Client: The target is Hypp4433 protein from Branchiostoma lanceolatum: MNLTLATFHYTASAAKVMECEDPPAMKFKMYHRPGAPFAGIMAYAIMDDTWVEVGWVPEKKKEEVLKMCGGRPERLIVTLKEAYVKRGYSVIKVEAVLAED

The starting minibinder is: GIYLEDVKEYLEMIKEAFPQDIIFTATAVVEDGKEYIVVIVEIGGNRYEIKLLESDYKTNQAFRIDLFDRAEKIIKQNQ

A model of the two together, with the target as the first chain:
Amino acid sequence: MNLTLATFHYTASAAKVMECEDPPAMKFKMYHRPGAPFAGIMAYAIMDDTWVEVGWVPEKKKEEVLKMCGGRPERLIVTLKEAYVKRGYSVIKVEAVLAED
Amino acid sequence: GIYLEDVKEYLEMIKEAFPQDIIFTATAVVEDGKEYIVVIVEIGGNRYEIKLLESDYKTNQAFRIDLFDRAEKIIKQNQ
């Protein structure tokens, strides 16, 4: 599954992905905000052993992603496919596949 | 500067980020020599206006964050 991440407030940290000599490892994780009406899926880039928030899975894609991984997005292999900056916002495109597939 | 075409693209990203059916209409308006971006939000049978004075923002990212925050507030009211 190919996804464009919702970077929004994470645009600056997402831009750091492009500073890496090699593409960083990517991970999805369920994200629950206290008081929020729904949980989301946050994407992380792992840079220098630090989990850096870079954006979230668009809500319109969330159900499809959760169905693919049985509600456990950490099981997905997430690969960075494309990263660039357009007029000060970061575009991060990833591929997510189930590890056992 | 704030480019209307970039605002429209960003609004499509916001639309995809939420489960509701949302219609955004963005226009660039000049009033009393001041440049605004006006965004109409149609959601849940309701209509809202977000009016942003371009000169209030030092960067495109500051503008985008405020636009997102205002849009998110409206969207969450229509669950």

Consultant: All the structures and binding outcomes we discuss are computed predictions, not measurements.

Client: The first step changes binder aspartate 69 to glutamate and glutamate 72 to lysine, both in helix 2. The start has no reliable pose, so their contacts are unknown. Is binding tighter or looser?

Consultant: Looser, by prediction, so the start remains our reference. The variant has no reliable pose either, leaving no contacts to explain why.

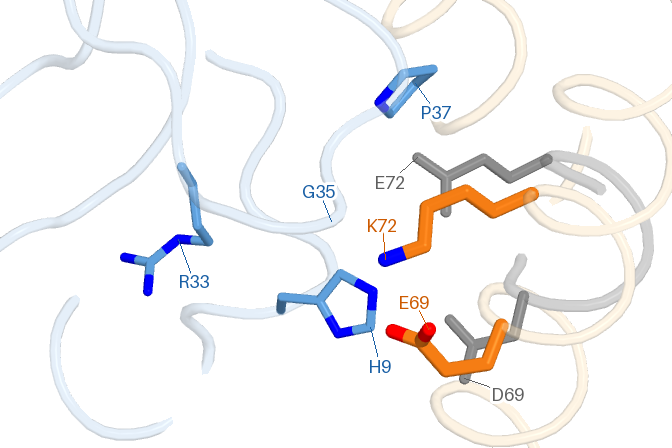
Aspartate 69 to glutamate and glutamate 72 to lysine, with old side chains gray, new ones orange, and target His9, Arg33, Gly35 and Pro37 blue. The close-ups each come from a single predicted structure, whose polar contacts are dashed; only those that persist from model to model count as bonds in the text.

Client: Take lysine 15 to alanine in helix 1 and glutamine 61 to alanine in helix 2, again with no known contacts. Which binds more tightly, variant or reference?

Consultant: The variant, by a large predicted margin, and it becomes the reference. A pose emerges: Ala15's backbone hydrogen-bonds to target Lys60, and Ala61 grazes target Gly88. Removing a positive charge near that lysine may help, as may trimming position 61, but their effects cannot be separated.

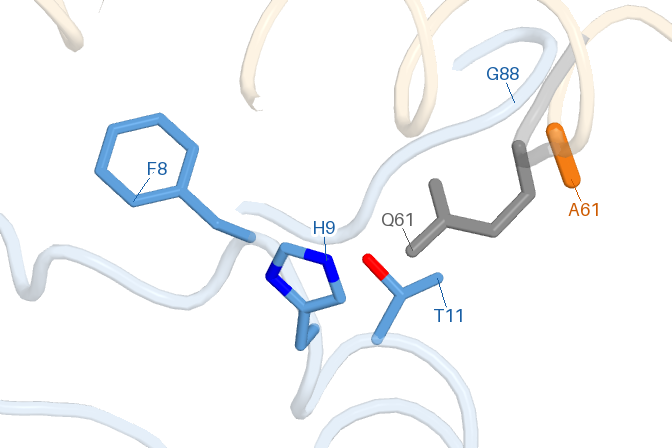
Glutamine 61 to alanine, with target Phe8, His9, Thr11 and Gly88.

Client: In helix 1, Tyr10 and Met13 both rest against target Phe8 and Tyr89. Do tyrosine 10 to glutamine and methionine 13 to histidine hurt binding?

Consultant: Yes, predicted binding is far worse, and the pose becomes uncertain. These aromatic target residues probably need hydrophobic cover that the more polar replacements supply poorly.

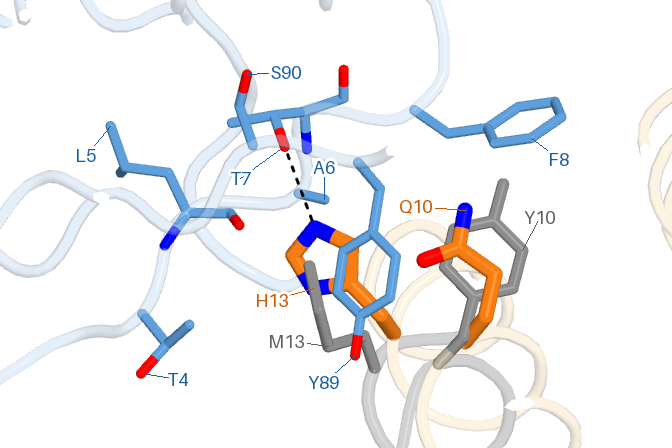
Tyrosine 10 to glutamine and methionine 13 to histidine, with target Phe8, Tyr89 and their neighbors.

Client: Asp6 in helix 1 forms salt bridges with target Lys86 and Arg87, while loop residue Asp21 brushes target Lys60. Do aspartate 6 to glutamine and aspartate 21 to leucine improve the fit?

Consultant: No, modelled binding worsens greatly, with no dependable pose. Both edits remove negative charge facing positive residues. I suspect the Asp6 salt bridges matter more, though neither edit is tested alone.

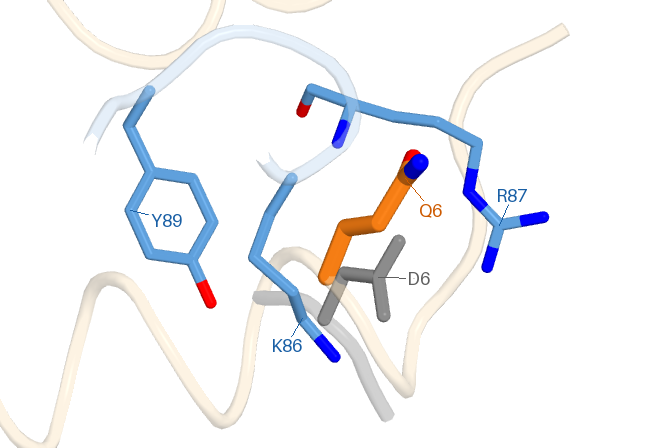
Aspartate 6 to glutamine, with the variant laid onto the earlier design's pose beside target Lys86, Arg87 and Tyr89.

Client: Tyr3, in the opening loop, lies against target Arg87, and Ala61 grazes target Gly88. With tyrosine 3 to arginine and alanine 61 to glycine, is binding tighter or looser?

Consultant: Looser, in the prediction. Arg3 still touches Arg87 but brings like charges together. Gly61 makes no lasting contact and may loosen helix 2, where Asn60 and Arg64 lose packing on target Arg87 and Gly88, respectively. Binder Gln79 gains contact with target Pro37, evidently without compensating.

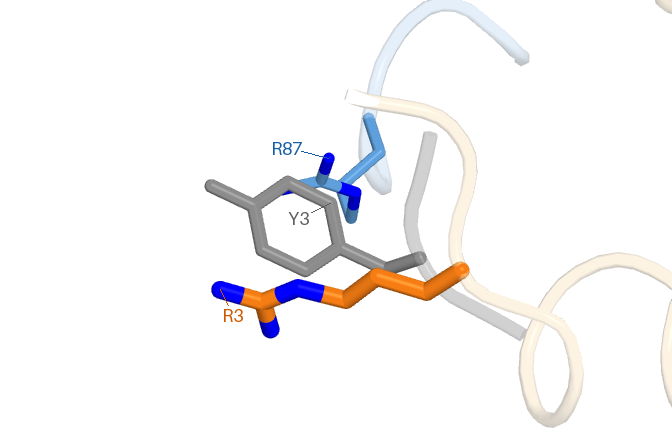
Tyrosine 3 to arginine, with target Arg87.

Client: Val38 in strand 2 has no steady target contact. Arg64 in helix 2 hydrogen-bonds to target Arg87's backbone and lies against Gly88 and Tyr89. After valine 38 to isoleucine and arginine 64 to tyrosine, which design binds better?

Consultant: The variant is predicted to bind far better and becomes the reference. Ile38 stays off the interface, while Tyr64 covers Gly88 and Tyr89. Binder Glu5 gains a salt bridge to Arg87, Asn60 a hydrogen bond to Arg87's backbone, and Tyr10 a backbone hydrogen bond to Tyr89. A flat, uncharged ring plausibly suits this positive loop, although Ile38 may contribute from within the fold.

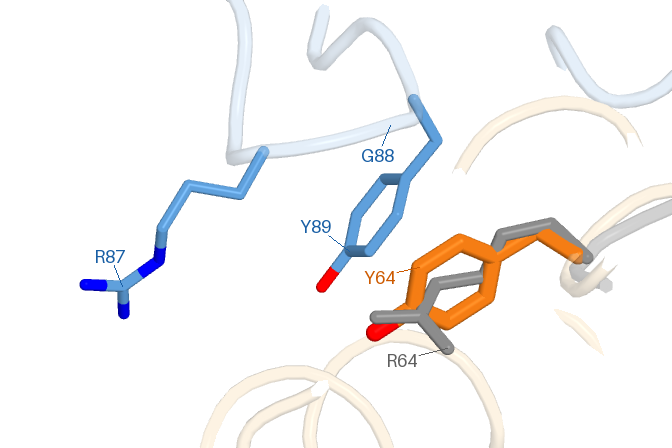
Arginine 64 to tyrosine, with target Arg87, Gly88 and Tyr89.

Client: Ala15's backbone bonds to target Lys60, which Asp21 just reaches. Do alanine 15 to lysine and aspartate 21 to proline hurt?

Consultant: Yes, computed binding weakens. Lys15 keeps the backbone bond, but Pro21 makes no steady contact and binder Ala17 leaves target Trp56. Adding positive charge and removing negative charge near Lys60 could both be unfavorable.

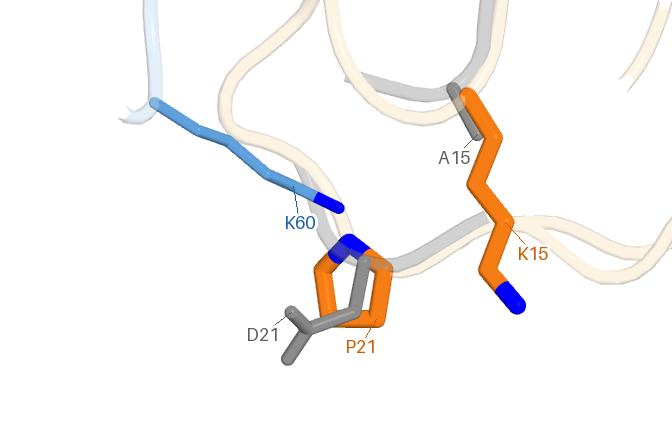
Alanine 15 to lysine and aspartate 21 to proline, with target Lys60.

Client: Ala17, ending helix 1, nestles against target Phe8 and Trp56 and makes a backbone-to-backbone bond with Glu59. Binder Asn60 bonds to target Arg87's backbone. Do alanine 17 to serine and asparagine 60 to aspartate improve complementarity?

Consultant: No, predicted binding worsens. Ser17 retains only Phe8, perhaps because a hydroxyl suits that aromatic spot poorly. Asp60 gains a salt bridge to Arg87, but binder Tyr3 loses its packing there, and Glu5 and Asp6 their bridges to it. The new acid may simply compete for the arginine.

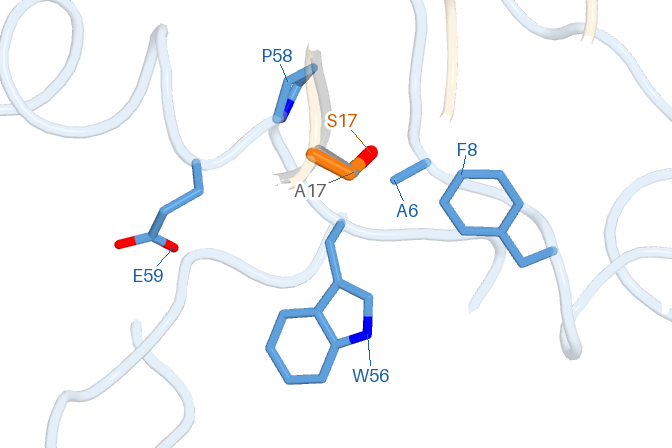
Alanine 17 to serine, with target Ala6, Phe8, Trp56, Pro58 and Glu59.

Client: Now asparagine 60 to aspartate comes with tyrosine 64 to valine, replacing the bond to target Arg87's backbone and the ring over Gly88 and Tyr89. Tighter or looser?

Consultant: Much looser, as modelled. Asp60 merely touches Arg87, and Val64 contacts target Phe8 and Gly88 but misses Tyr89. Binder Tyr10 leaves Phe8, and Glu5 loses its salt bridge. Despite new hydrogen bonds to Arg87, the smaller side chain may let the interface shift unfavorably.

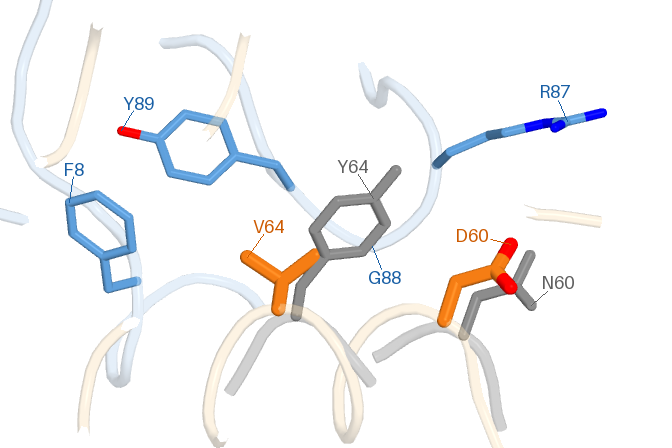
Tyrosine 64 to valine and asparagine 60 to aspartate, with target Phe8, Arg87, Gly88 and Tyr89.

Client: Consider tyrosine 64 to threonine, at that same ring, with aspartate 69 to glutamate, where Asp69 hydrogen-bonds to target His9. Which design binds more tightly?

Consultant: The reference, by a wide predicted margin. Glu69 keeps the His9 bond and adds packing. Thr64 bonds to target Gly88's backbone but misses Tyr89, and binder Glu5 and Asp6 lose their bridges to Arg87. A small polar group apparently cannot replace the ring's surface.

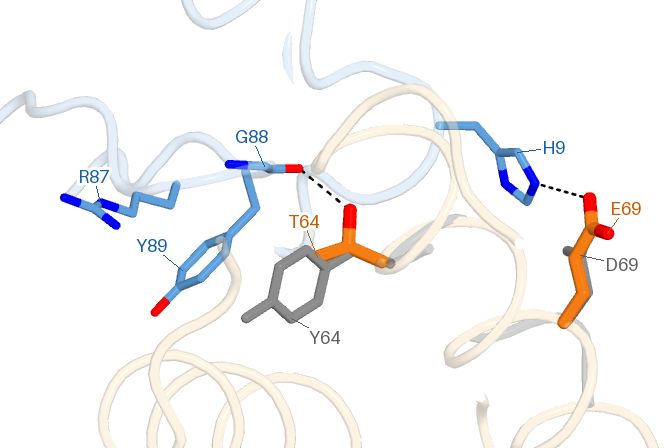
Tyrosine 64 to threonine and aspartate 69 to glutamate, with target His9, Arg87, Gly88 and Tyr89.

Client: Loop residue Gln20 bonds through its backbone to target Lys60, and Asp69 bonds to target His9. Do glutamine 20 to tyrosine and aspartate 69 to serine hurt?

Consultant: Yes, binding is expected to weaken. Tyr20 preserves the backbone bond, but Ser69 and binder Ile65 lose His9, and Glu5 loses its bridge. Serine may be too short to hold the histidine.

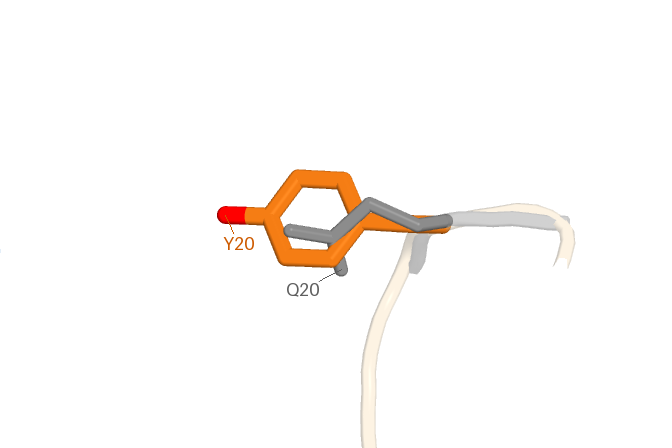
Glutamine 20 to tyrosine, with no target residue close enough to draw.

Client: Tyr3 leans on target Arg87, and Ala15 bonds to target Lys60. Do tyrosine 3 to aspartate and alanine 15 to lysine improve the fit?

Consultant: No, predicted binding declines. Asp3 forms a salt bridge with Arg87 while binder Glu5 loses its own, suggesting an exchange with little gain. Lys15 keeps the backbone bond but again puts positive charge near Lys60.

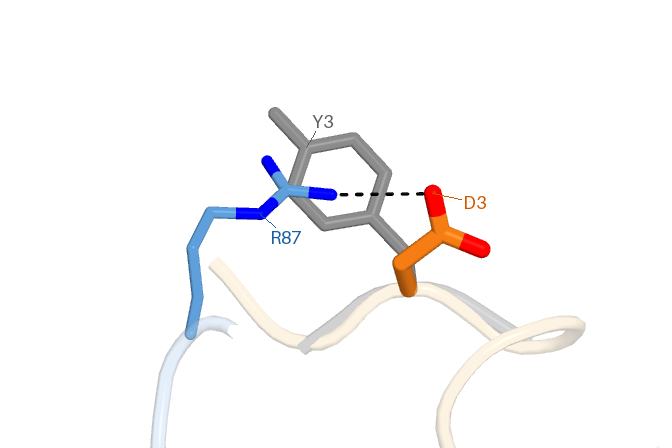
Tyrosine 3 to aspartate, with target Arg87.

Client: What about tyrosine 3 to phenylalanine and tyrosine 10 to phenylalanine? The former tyrosine touches target Arg87; the latter touches Phe8 and Tyr89, with a backbone bond to Tyr89. Tighter or looser?

Consultant: Neither; predicted binding is about the same, and the reference stays. Both phenylalanines keep those contacts, so the hydroxyls appear dispensable.

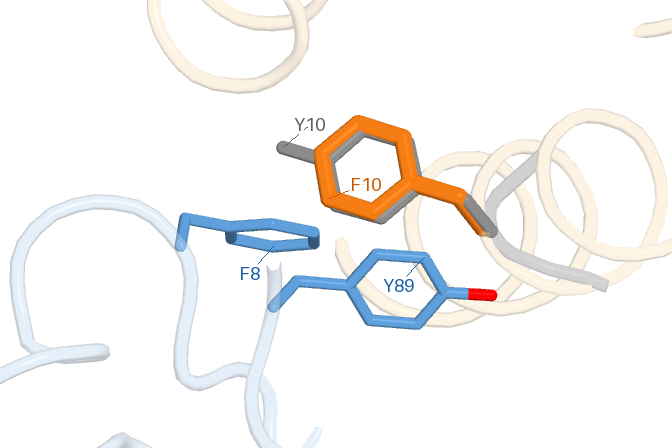
Tyrosine 10 to phenylalanine, with target Phe8 and Tyr89.

Client: Glu5 in helix 1 pairs with target Arg87, and Tyr64 covers target Gly88 and Tyr89. After glutamate 5 to arginine and tyrosine 64 to isoleucine, which design wins?

Consultant: The reference is predicted to bind far better, and the variant has no trustworthy pose. Likely repulsion from Arg87 comes together with loss of the ring, so I cannot apportion blame.

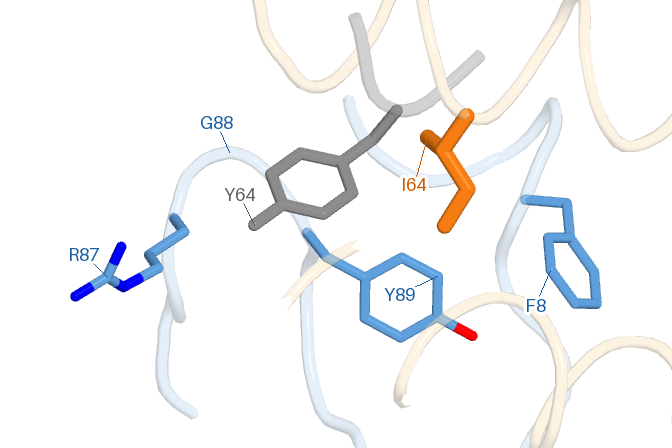
Tyrosine 64 to isoleucine, with target Phe8, Arg87, Gly88 and Tyr89.

Client: Tyr10 sits against target Phe8 and Tyr89. Glu16, also in helix 1, touches target Pro58 and bonds backbone to backbone with Lys60. Do tyrosine 10 to leucine and glutamate 16 to aspartate hurt?

Consultant: Yes, modelled binding is weaker. Leu10 keeps the tyrosine's contacts. Asp16 keeps the backbone bond but loses Pro58, and binder Ala17 loses target Trp56. The shorter acid may lack reach, or leucine may fill the space less well than a ring.

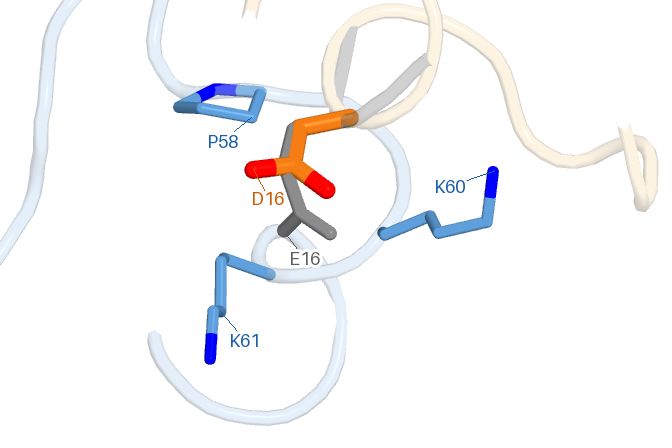
Glutamate 16 to aspartate, with target Pro58, Lys60 and Lys61.

Client: With Tyr3 against target Arg87 and Asp69 bonded to target His9, do tyrosine 3 to leucine and aspartate 69 to glutamate improve complementarity?

Consultant: No, predicted binding is essentially unchanged, so we keep the reference. Leu3 only skims Arg87 and binder Glu5 loses its bridge, while Glu69 bonds to and presses against His9. Glutamate seems tolerated, which points to Thr64 as the main problem in their earlier pairing.

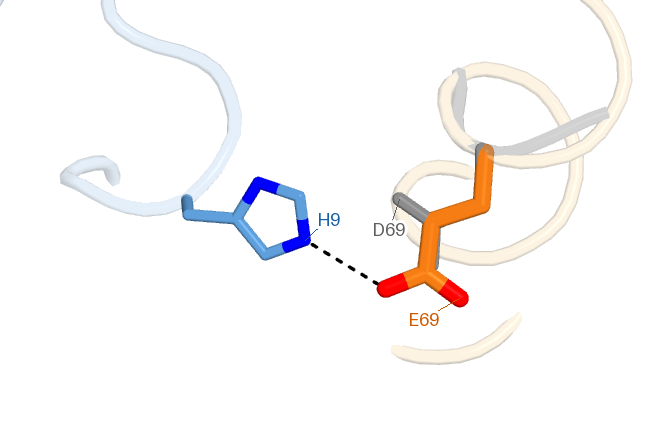
Aspartate 69 to glutamate, with target His9.

Client: Loop residue Phe18 makes a backbone bond to target Lys60, and Ile65 in helix 2 touches target His9. With phenylalanine 18 to valine and isoleucine 65 to leucine, is binding tighter or looser?

Consultant: Looser, by prediction. Both contacts survive, but binder Ala17 loses target Trp56. Phe18 may help position the end of helix 1, though the contacts do not settle the cause.

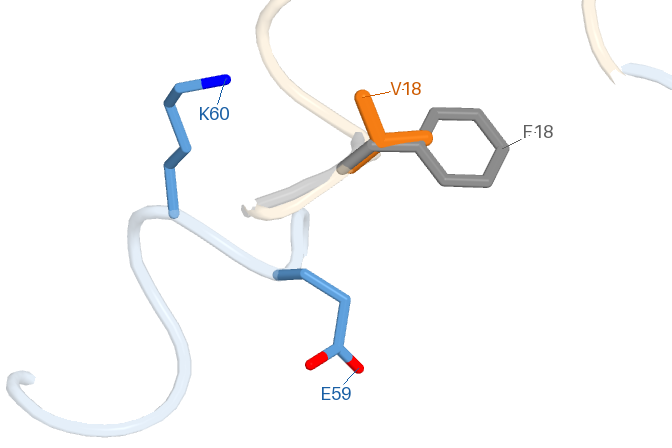
Phenylalanine 18 to valine, with target Glu59 and Lys60.

Client: Ala15 and Phe18 both offer backbone bonds to target Lys60. After alanine 15 to lysine and phenylalanine 18 to tyrosine, which design binds better?

Consultant: The reference, in the prediction. Lys15 keeps its bond, but Tyr18 only brushes target Arg33, Trp56, Glu59 and Lys60. Binder Glu16 and Gln20 also lose their Lys60 bonds, and Ala17 loses Trp56. The added hydroxyl may disturb this turn, although Lys15 accompanies weaker predicted binding each time it is restored.

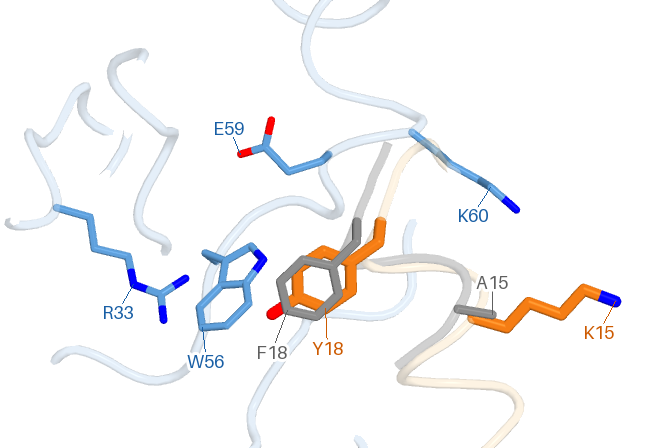
Phenylalanine 18 to tyrosine and alanine 15 to lysine, with target Arg33, Trp56, Glu59 and Lys60.

Client: Which design is best overall?

Consultant: The one carrying lysine 15 to alanine, valine 38 to isoleucine, glutamine 61 to alanine and arginine 64 to tyrosine. It has a confidently modelled interface and far better predicted binding than the start.

Its sequence is: GIYLEDVKEYLEMIAEAFPQDIIFTATAVVEDGKEYIIVIVEIGGNRYEIKLLESDYKTNAAFYIDLFDRAEKIIKQNQ

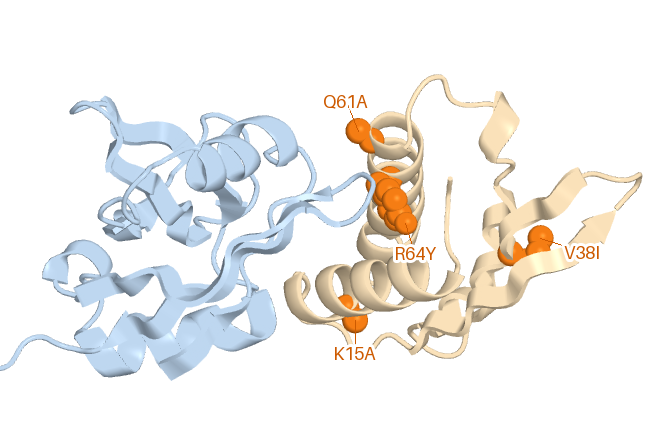
The final complex, with the target pale blue, the binder pale orange, and side chains that differ from the start as orange spheres.

Client: What does this target want from a binder?

Consultant: Since the edits come in pairs, individual preferences are inferences. The predictions favor hydrophobic cover for target Phe8 and Tyr89, from tyrosine or phenylalanine at binder position 10, Met13, Ile14 and Phe68. They favor Tyr64 across target Gly88 and Tyr89 over arginine or a branched valine, threonine or isoleucine.

Target Lys86 and Arg87 suit the acids Glu5, Asp6 and Glu9, with an uncharged ring or leucine at binder position 3 and asparagine at 60. Extra acids there seem only to compete. Target His9 suits binder Ile65 and either acid at position 69.

Target Lys60 is held by backbone bonds from the end of helix 1 and the following loop, where the predictions favor Ala15, Glu16 reaching target Pro58, Ala17 against target Trp56, and Phe18. They disfavor positive charge at binder positions 3, 5 and 15, and polar replacements over the target's aromatic patch.